Interviewer: How does an antibody grip a surface where exposed hydrophobic side chains sit among charges of both signs? That is the problem posed by a helix and the neighbouring loops of a DUF6233 domain-containing protein from an unclassified Streptomyces.

The target sequence is: MPPPPDWVVEQGIGVGHQVVAVYQGWCRRAKRRVKPAPRGEALRLIGEDTGRACQRCRPDTELGVL

The starting Fv is: VH: QVQLVQSGAEVKKPGSSVKVSCKASGGTSSDQFISWVRQAPGQGLEWMGWIIPLVGFANYAQKFQGRVIITADESSNTAYMELNSLKSEDTAVYYCAKFVQVKQKTGGKTEKPPKQIWGQGTMVTVSS VL: DIVLTQTPLSLPVSLGDQASISCRSSQSLYDGGTYNYRHWYLQKPGQSPKLLIYKVSDRTSGVPDRFSGSGSGTDFTLKISRVEAEDLGVYFCSQHGKSDGFTFGAGTKLELK

Backbone model:
């Protein structure tokens, strides 16, 4: 069985399909409109807007965002 | 142990440019931010911008937008900060800094708080 | 840009004193406790800055528990319960969020009377 991806991103419903959240791949809050993302993309998305980081699984802490 | 080693001090004339290098050594990763911060003599810290070397994406402080270019060469583990159209008020020590997170194999989660490693600083003096 | 105002700018102390440094942001950020990228750095003379407290209250590796951070909204505070000689230097607060990059306070010099 393949391991879960390290990172997943959630796209919003709005115009432009902007990313609204970043999760660790195991996070149970990552349910809908999610797809895998490489580490560099997860890091960029959180660096642009720290509000994208899931408060439950704290991908920002795991990625080392300060 | 990760170290950031910066290029040496520079003396520049107004209107010229400077390019400061920041080489990471000791088993580093290109998938973390490298940030640039400067400090004028006797003054506080001023954030210039950051880059993610893995993807080459840089973000700049508004004050420096248009004058600063931050780049990285992943193959040499080196980031660069170039500041153009230098003025006397650009005289400062320029620092690079990198976040270092070391995972521990205890249940598969990171258990140590993050570390931030700073370069030794590069003095840039702008004078006539 | 978000301006961080530190108070005081100079804090003379005796060793063993309690010390308190405040930082106030110019804007009410979205920080209902969800994300709070507010940090504290110490710079000792002749040295590069060092991160002490990240995300308001979390100590970095090697920072003793006499250092504590707190705050919410526009205000956050660094406290030292008993100042030691190694604590002297300049403290900077910082913030990072949705805006373009980081900003720092002007610094607070913790020095002996």
């Amino acid at each position: 069985m393949p391991p879960p991806p390290d990172w997943v991103v959630e796209q919003g419903i709005g115009v432009g399909h902007q990313v609204v959240a970043v999760y660790q791949g195991w996070c149970r809050r990552a349910k809908r409109r999610v797809k895998p993302a490489p580490r560099g993309e997860a890091l960029r998305l959180i660096g642009e807007d720290t509000g994208r980081a899931c408060q439950r699984c704290r991908p920002d802490t795991e990625l080392g965002v300060l | 142990q990760v170290q950031l080693v910066q290029s040496g001090a520079e003396v520049k004339k107004p209107g010229s440019s400077v390019k400061v290098s920041c080489k990471a050594s000791g088993g580093t990763s290109s998938d973390q931010f490298i940030s640039w911060v400067r400090q004028a003599p006797g003054q506080g810290l001023e954030w210039m911008g950051w880059i993610i070397p893995l993807v080459g994406f840089a973000n700049y402080a508004q004050k420096f937008q248009g004058r600063v270019i931050i780049t990285a060469d992943e193959s040499s583990n080196t980031a660069y900060m170039e500041l153009n159209s230098l003025k006397s008020e650009d005289t400062a020590v320029y620092y690079c800094a990198k976040f270092v997170q070391v995972k521990q194999k205890t249940g598969g989660k990171t258990e140590k708080p993050p570390k931030q490693i700073w370069g030794q600083g590069t003095m840039v003096t702008v004078s006539s | 840009d978000i301006v961080l105002t530190q108070t005081p700018l100079s804090l003379p102390v005796s060793l063993g004193d309690q010390a308190s440094i405040s930082c106030r942001s110019s804007q009410s950020l979205y920080d209902g406790g969800t994300y709070n990228y507010r940090h504290w750095y110490l710079q000792k003379p002749g040295q590069s800055p060092k991160l002490l407290i990240y995300k308001v209250s979390d100590r970095t590796s090697g920072v003793p528990d006499r250092f504590s951070g707190s705050g919410s909204g526009t205000d956050f505070t660094l406290k030292i319960s008993r100042v030691e000689a190694e604590d002297l230097g300049v403290y900077f607060c910082s913030q990072h969020g949705k805006s373009d990059g980081f900003t720092f306070g002007a610094g607070t010099k913790l020095e002996l009377k």

Designer: Every structure and outcome here is computed, with binding inferred from modelled complexes rather than measured. Numbering runs sequentially along each chain. Antibody residues are marked VH or VL, and unmarked residues are the target's.

Interviewer: Would a mutant with VH D31Q and VH F33N bind less well than the starting design?

Designer: Yes, it is predicted to bind less well. In CDR-H1, VH Asp31 forms a salt bridge with Arg39, while VH Phe33 rests against Leu43, Gly47 and Val65. The mutant has no reliable modelled placement. Losing either the charge or the hydrophobic ring could be responsible.

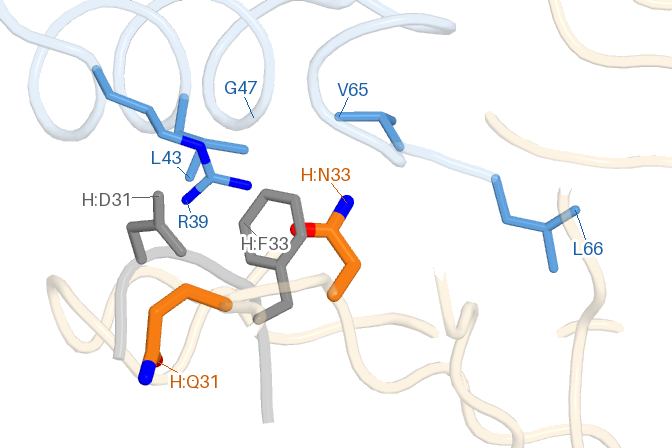
VH F33N and D31Q near Arg39, Leu43, Gly47 and Val65, with old side chains gray, new ones orange and target residues blue. Each close-up shows one of several predicted models, with close polar atoms joined by dashes; only those that persist from model to model count as bonds in the text.

Interviewer: True or false: VH I52Y with VL G97N changes binding very little.

Designer: False; predicted binding deteriorates. VH Ile52 in CDR-H2 lies against Leu43 and Arg44, and VL Gly97 in CDR-L3 grazes Glu48 and Thr50. Tyrosine may crowd the helix, but the mutant's position is too uncertain to tell.

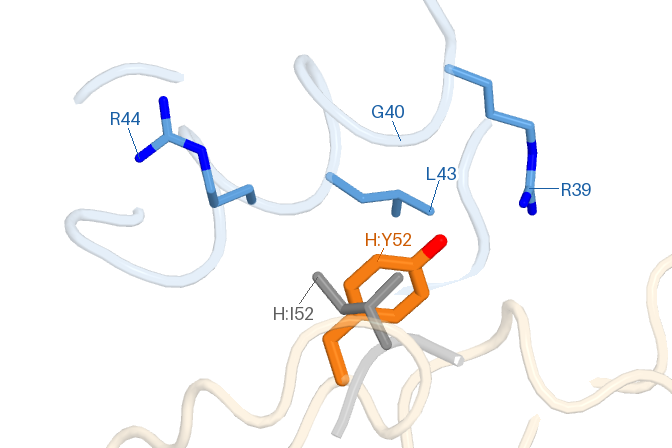
VH I52Y beside Arg39, Gly40, Leu43 and Arg44.

Interviewer: What do you predict for complex formation with VH K103Y and VL Y37L?

Designer: It should be essentially unaffected. In CDR-H3, VH Lys103 gives up its salt bridge to Glu62. In CDR-L1, VL Tyr37 contacts Thr50, Val65 and Leu66 and hydrogen-bonds to Asp60, whereas leucine keeps only Thr50. The contacts don't explain this tolerance. The starting sequence remains the working design.

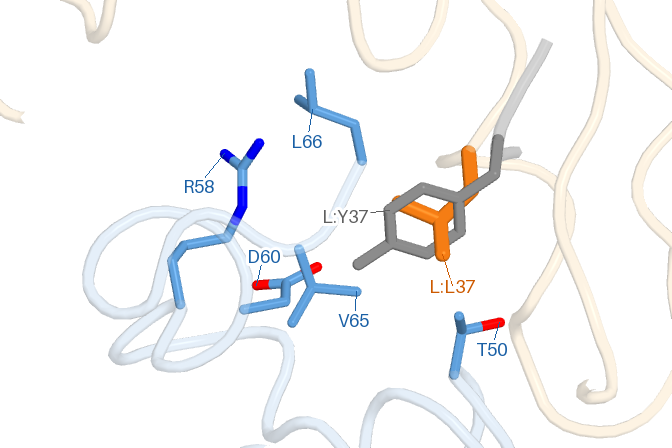
VL Y37L with Thr50, Asp60, Val65 and Leu66.

Interviewer: Which way, if any, does VH F57M move binding?

Designer: Downward, in the prediction. VH Phe57 in CDR-H2 lies across Arg44 and Glu48, and with methionine no dependable arrangement emerges. A flat ring probably covers those long side chains better than a flexible thioether does.

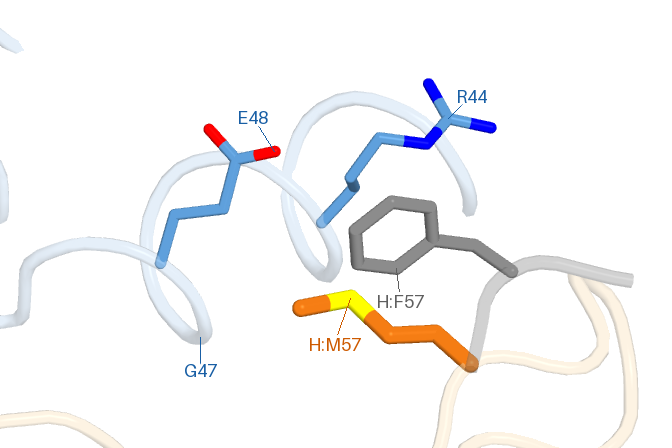
VH F57M next to Arg44, Gly47 and Glu48.

Interviewer: Does VH F99Y with VL K98M improve, impair or maintain binding?

Designer: It likely impairs it, and the modelled complex becomes uncertain. VH Phe99 in CDR-H3 meets Gly64 and Leu66, a rather nonpolar spot for an added hydroxyl. VL Lys98 in CDR-L3 only brushes Glu48 and Asp49, though its charge may still attract them.

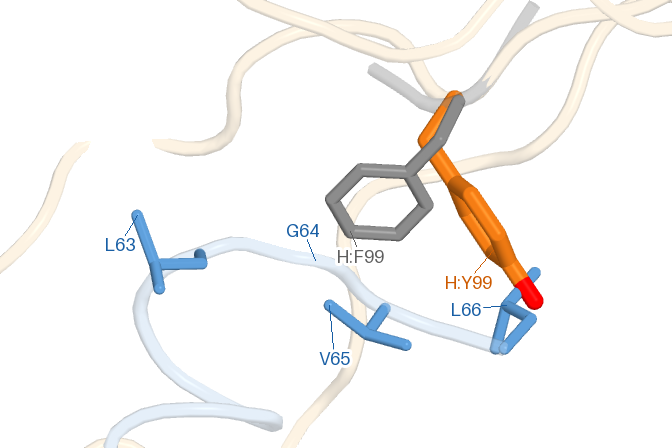
VH F99Y overlaid on the earlier pose, near Gly64 and Leu66.

Interviewer: Is VH F99Y neutral when paired with VL K98T?

Designer: No, it is predicted to be detrimental, again without a trustworthy placement. Both mutants add the hydroxyl near Leu66 and remove the lysine's charge, so the two explanations remain entangled.

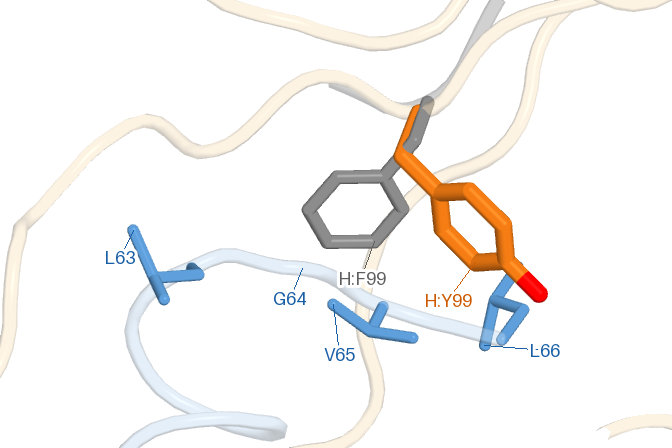
VH F99Y superimposed on the earlier pose, with Leu63, Gly64, Val65 and Leu66.

Interviewer: Would VH F57E with VL Y37N bind less well than the working design?

Designer: Yes, that is the prediction, and its contacts cannot be read with confidence. Two interface rings go at once, and the new glutamate may be repelled by Glu48. Neither substitution is tested separately.

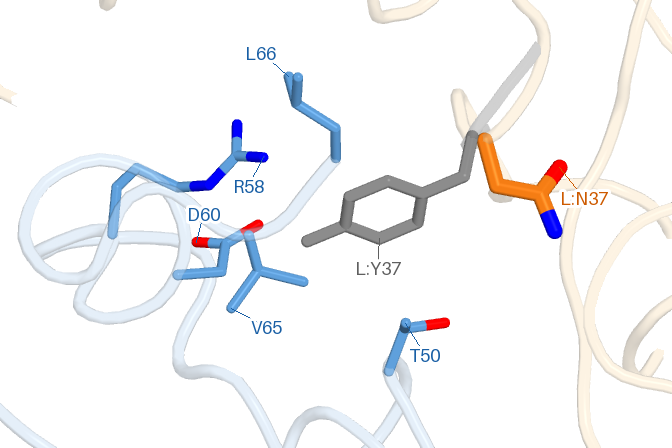
VL Y37N overlaid on the earlier pose, near Thr50, Asp60, Val65 and Leu66.

Interviewer: True or false: VL H96K makes little difference.

Designer: False; predicted binding improves. VL His96 in CDR-L3 hydrogen-bonds to the Leu66 backbone, while lysine instead leans on Thr50. At Gln55, a backbone hydrogen bond from VL Gly33 replaces packing by VL Thr34. Lysine's reach and flexibility may let the light chain settle better. This becomes the working design.

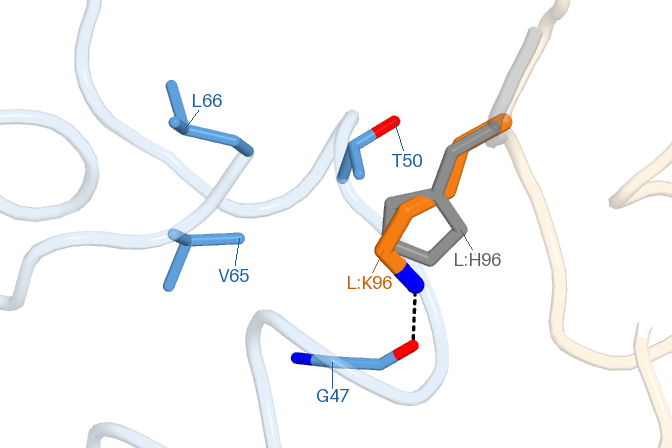
VL H96K among Gly47, Thr50, Val65 and Leu66.

Interviewer: How do VH Q32G and VH V55I together affect complex formation?

Designer: It is predicted to be strongly favoured. VH Gln32 hydrogen-bonds to the Leu63 backbone, whereas glycine just skims Leu43, and neighbouring VH Asp31 gains backbone hydrogen bonding with Arg39. VH Ile55, like the valine, covers Gly40. Glycine may relax CDR-H1, or isoleucine may better fill the space over Gly40. Both are carried forward.

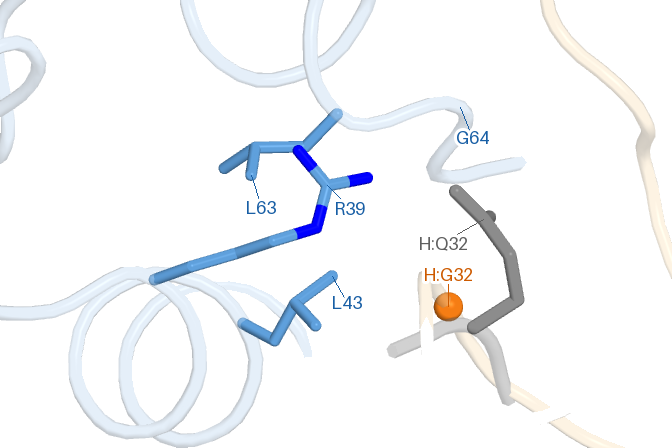
VH Q32G near Arg39, Leu43, Leu63 and Gly64.

Interviewer: In which direction, if any, does VL S99G shift binding?

Designer: Neither, according to the prediction. VL Ser99 in CDR-L3 touches Glu48 and shares a backbone hydrogen bond with it, while glycine hardly reaches it. That contact seems dispensable, but the working design keeps serine.

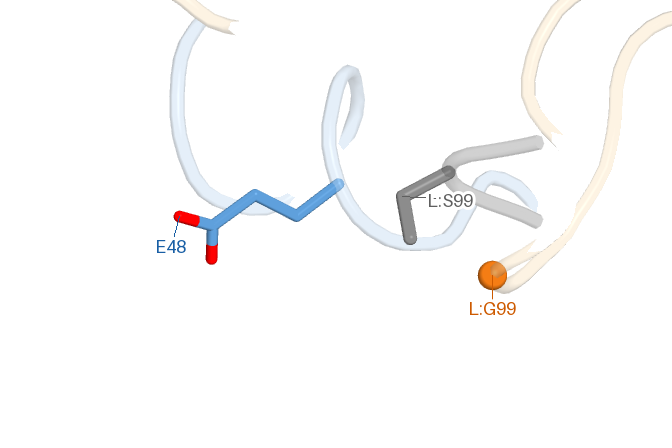
VL S99G beside Glu48.

Interviewer: What is your estimate for VH F33T?

Designer: It likely impairs binding, and by a wide margin. The phenylalanine spans Leu43, Gly47 and Val65, but threonine only grazes Leu43 and Gly64. A short polar side chain presumably leaves this hydrophobic patch poorly covered.

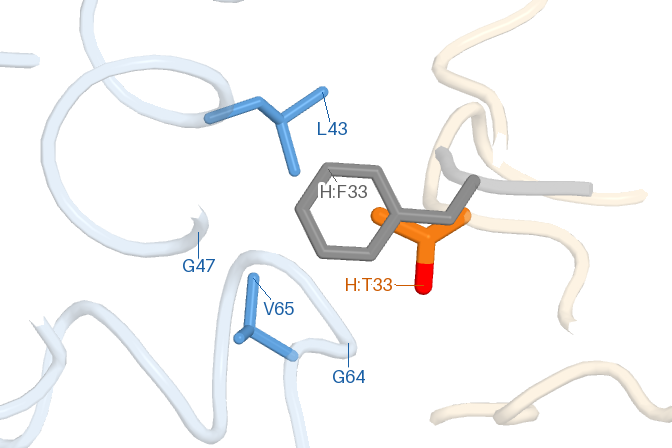
VH F33T with Leu43, Gly47, Gly64 and Val65.

Interviewer: Is VH F33W with VL N36D a neutral change?

Designer: No, it is predicted to be severely detrimental. Tryptophan retains Gly47 and Val65 but loses Leu43, suggesting that shape matters as well as hydrophobicity. In CDR-L1, VL Asn36 brushes Arg58, while aspartate has no lasting contact, and the bond from VL Gly33 to Gln55 disappears. Either substitution could contribute.

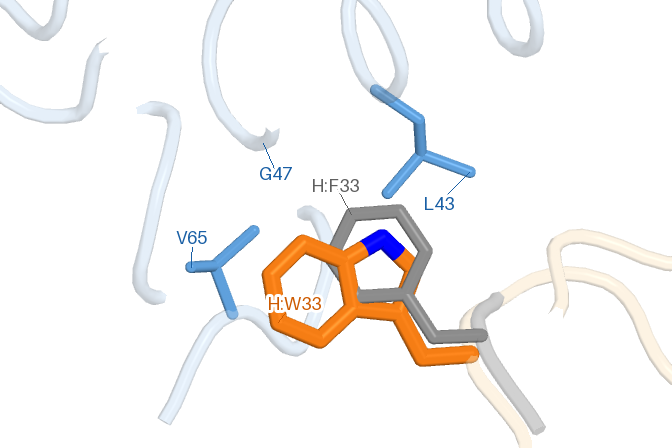
VH F33W against Leu43, Gly47 and Val65.

Interviewer: Would VH F99I with VL G97Y bind less well?

Designer: No, it is expected to bind better. Isoleucine keeps the phenylalanine's contact with Leu66, and tyrosine, like glycine, only skims Thr50. The differences lie elsewhere: VH Phe57 gains packing with Glu48, VL Tyr35 with Arg58, and VL Asp31 makes a backbone hydrogen bond with Gln55. Losses include the salt bridge from VL Lys55 to Asp60. The interface seems to resettle, with neither substitution isolated as the cause. Both join the working design.

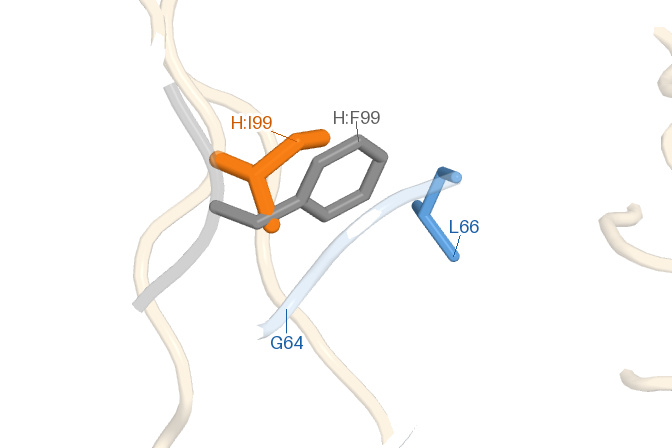
VH F99I near Gly64 and Leu66.

Interviewer: True or false: VH D31V with VL Y37E changes binding very little.

Designer: False; predicted binding deteriorates sharply, and the antibody shifts on the target. Valine loses the salt bridge and backbone hydrogen bond with Arg39. Glutamate gives up the tyrosine's contacts with Asp60, Val65 and Leu66, scarcely reaching Thr50. Since leucine is tolerated there in an earlier mutant, I suspect the new charge near Asp60, the lost Arg39 pairing, or both.

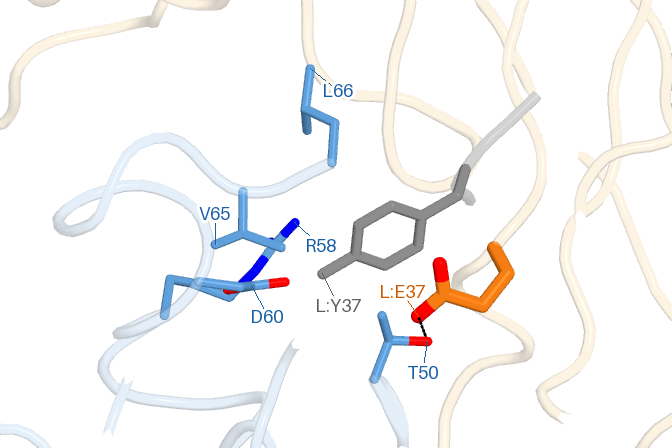
VL Y37E with Thr50, Asp60, Val65 and Leu66.

Interviewer: What does VH T106I do to complex formation?

Designer: It is predicted to leave it unaffected. Neither side chain at this CDR-H3 position touches the target consistently. VH Ile55 picks up Arg44 and VL His39 bonds to the Leu66 backbone, without evident benefit. Threonine stays.

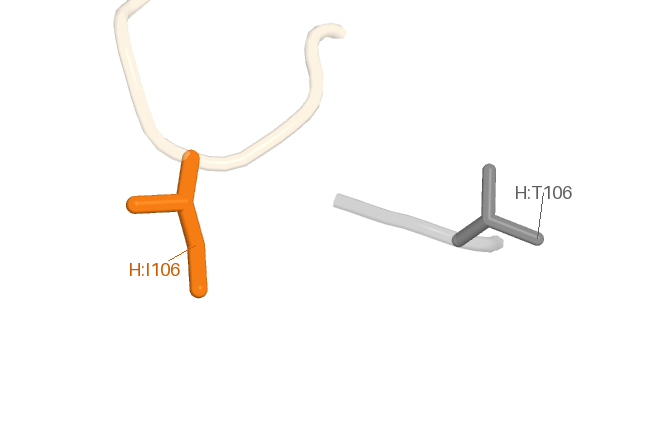
VH T106I, with the old binder overlaid on the new pose and no target residue close enough to draw.

Interviewer: Does binding move up, down or neither way with VH D31E and VL N36D?

Designer: No directional change is predicted, so neither is kept. Glutamate preserves all of aspartate's interactions with Arg39, suggesting that charge matters more than length. VL position 36 has no stable contact before or after. Its tolerance here points to tryptophan as the trouble in the earlier VH F33W mutant, although the background differs.

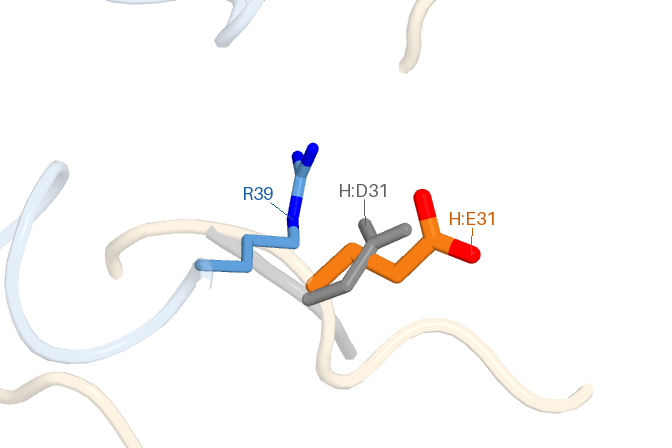
VH D31E facing Arg39.

Interviewer: Would you expect VH I52F with VL Y35F to improve, impair or maintain binding?

Designer: It likely impairs it. At VH position 52, phenylalanine keeps Leu43 but trades Arg44 for Gly40, which VH Ile55 no longer covers. VL Tyr35 in CDR-L1 lies against Arg58 and Asp60 and hydrogen-bonds to the Val65 backbone; phenylalanine merely brushes Gly51 and Gln55. The missing hydroxyl or crowding at the helix could explain the decline.

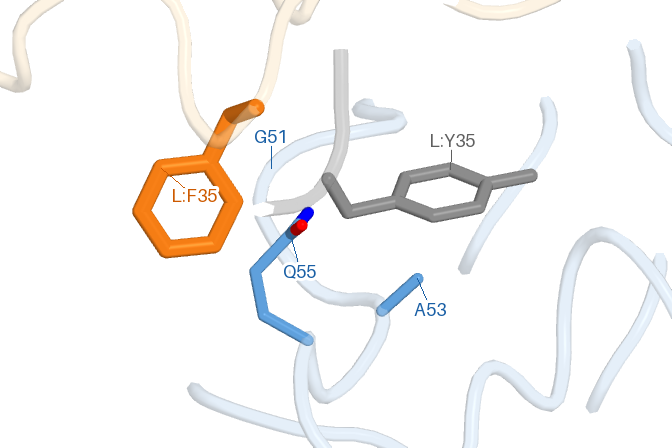
VL Y35F near Gly51, Ala53 and Gln55, with the old binder overlaid on the new pose.

Interviewer: Which design comes out best overall?

Designer: The one carrying VH Q32G, V55I and F99I with VL H96K and G97Y. Its modelled interface is confident, and it is predicted to bind far better than the start.

Its sequence is: VH: QVQLVQSGAEVKKPGSSVKVSCKASGGTSSDGFISWVRQAPGQGLEWMGWIIPLIGFANYAQKFQGRVIITADESSNTAYMELNSLKSEDTAVYYCAKIVQVKQKTGGKTEKPPKQIWGQGTMVTVSS VL: DIVLTQTPLSLPVSLGDQASISCRSSQSLYDGGTYNYRHWYLQKPGQSPKLLIYKVSDRTSGVPDRFSGSGSGTDFTLKISRVEAEDLGVYFCSQKYKSDGFTFGAGTKLELK

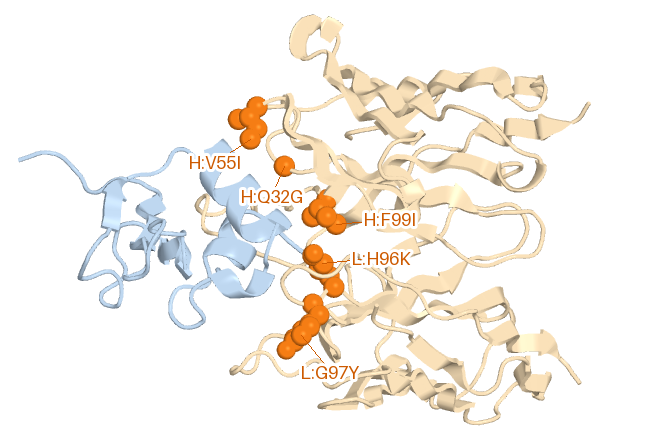
The whole final complex, with the target pale blue, the binder pale orange and the side chains that differ from the start as orange spheres.

Interviewer: What does this target want from a binder?

Designer: The predictions favour a well-fitted hydrophobic cover for the helix. Single substitutions support phenylalanine at VH 33, over Leu43, Gly47 and Val65, and at VH 57, over Arg44 and Glu48. They also support lysine at VL 96, against Thr50.

Paired substitutions give less certain guidance. They favour an acidic residue at VH 31 for Arg39, glycine at VH 32, and isoleucines at VH 52 and 55 along the helix. Around the target's loops, they favour VH Ile99 on Leu66, together with VL Tyr97, and VL Tyr35 bonding to the Val65 backbone. VL Tyr37 bridges Asp60 and Leu66, though leucine appears tolerable.

The predictions argue against small polar residues or tryptophan at VH 33 and methionine at VH 57. More tentatively, avoid aromatics at VH 52, tyrosine at VH 99, and new acidic side chains facing Glu48 or Asp60.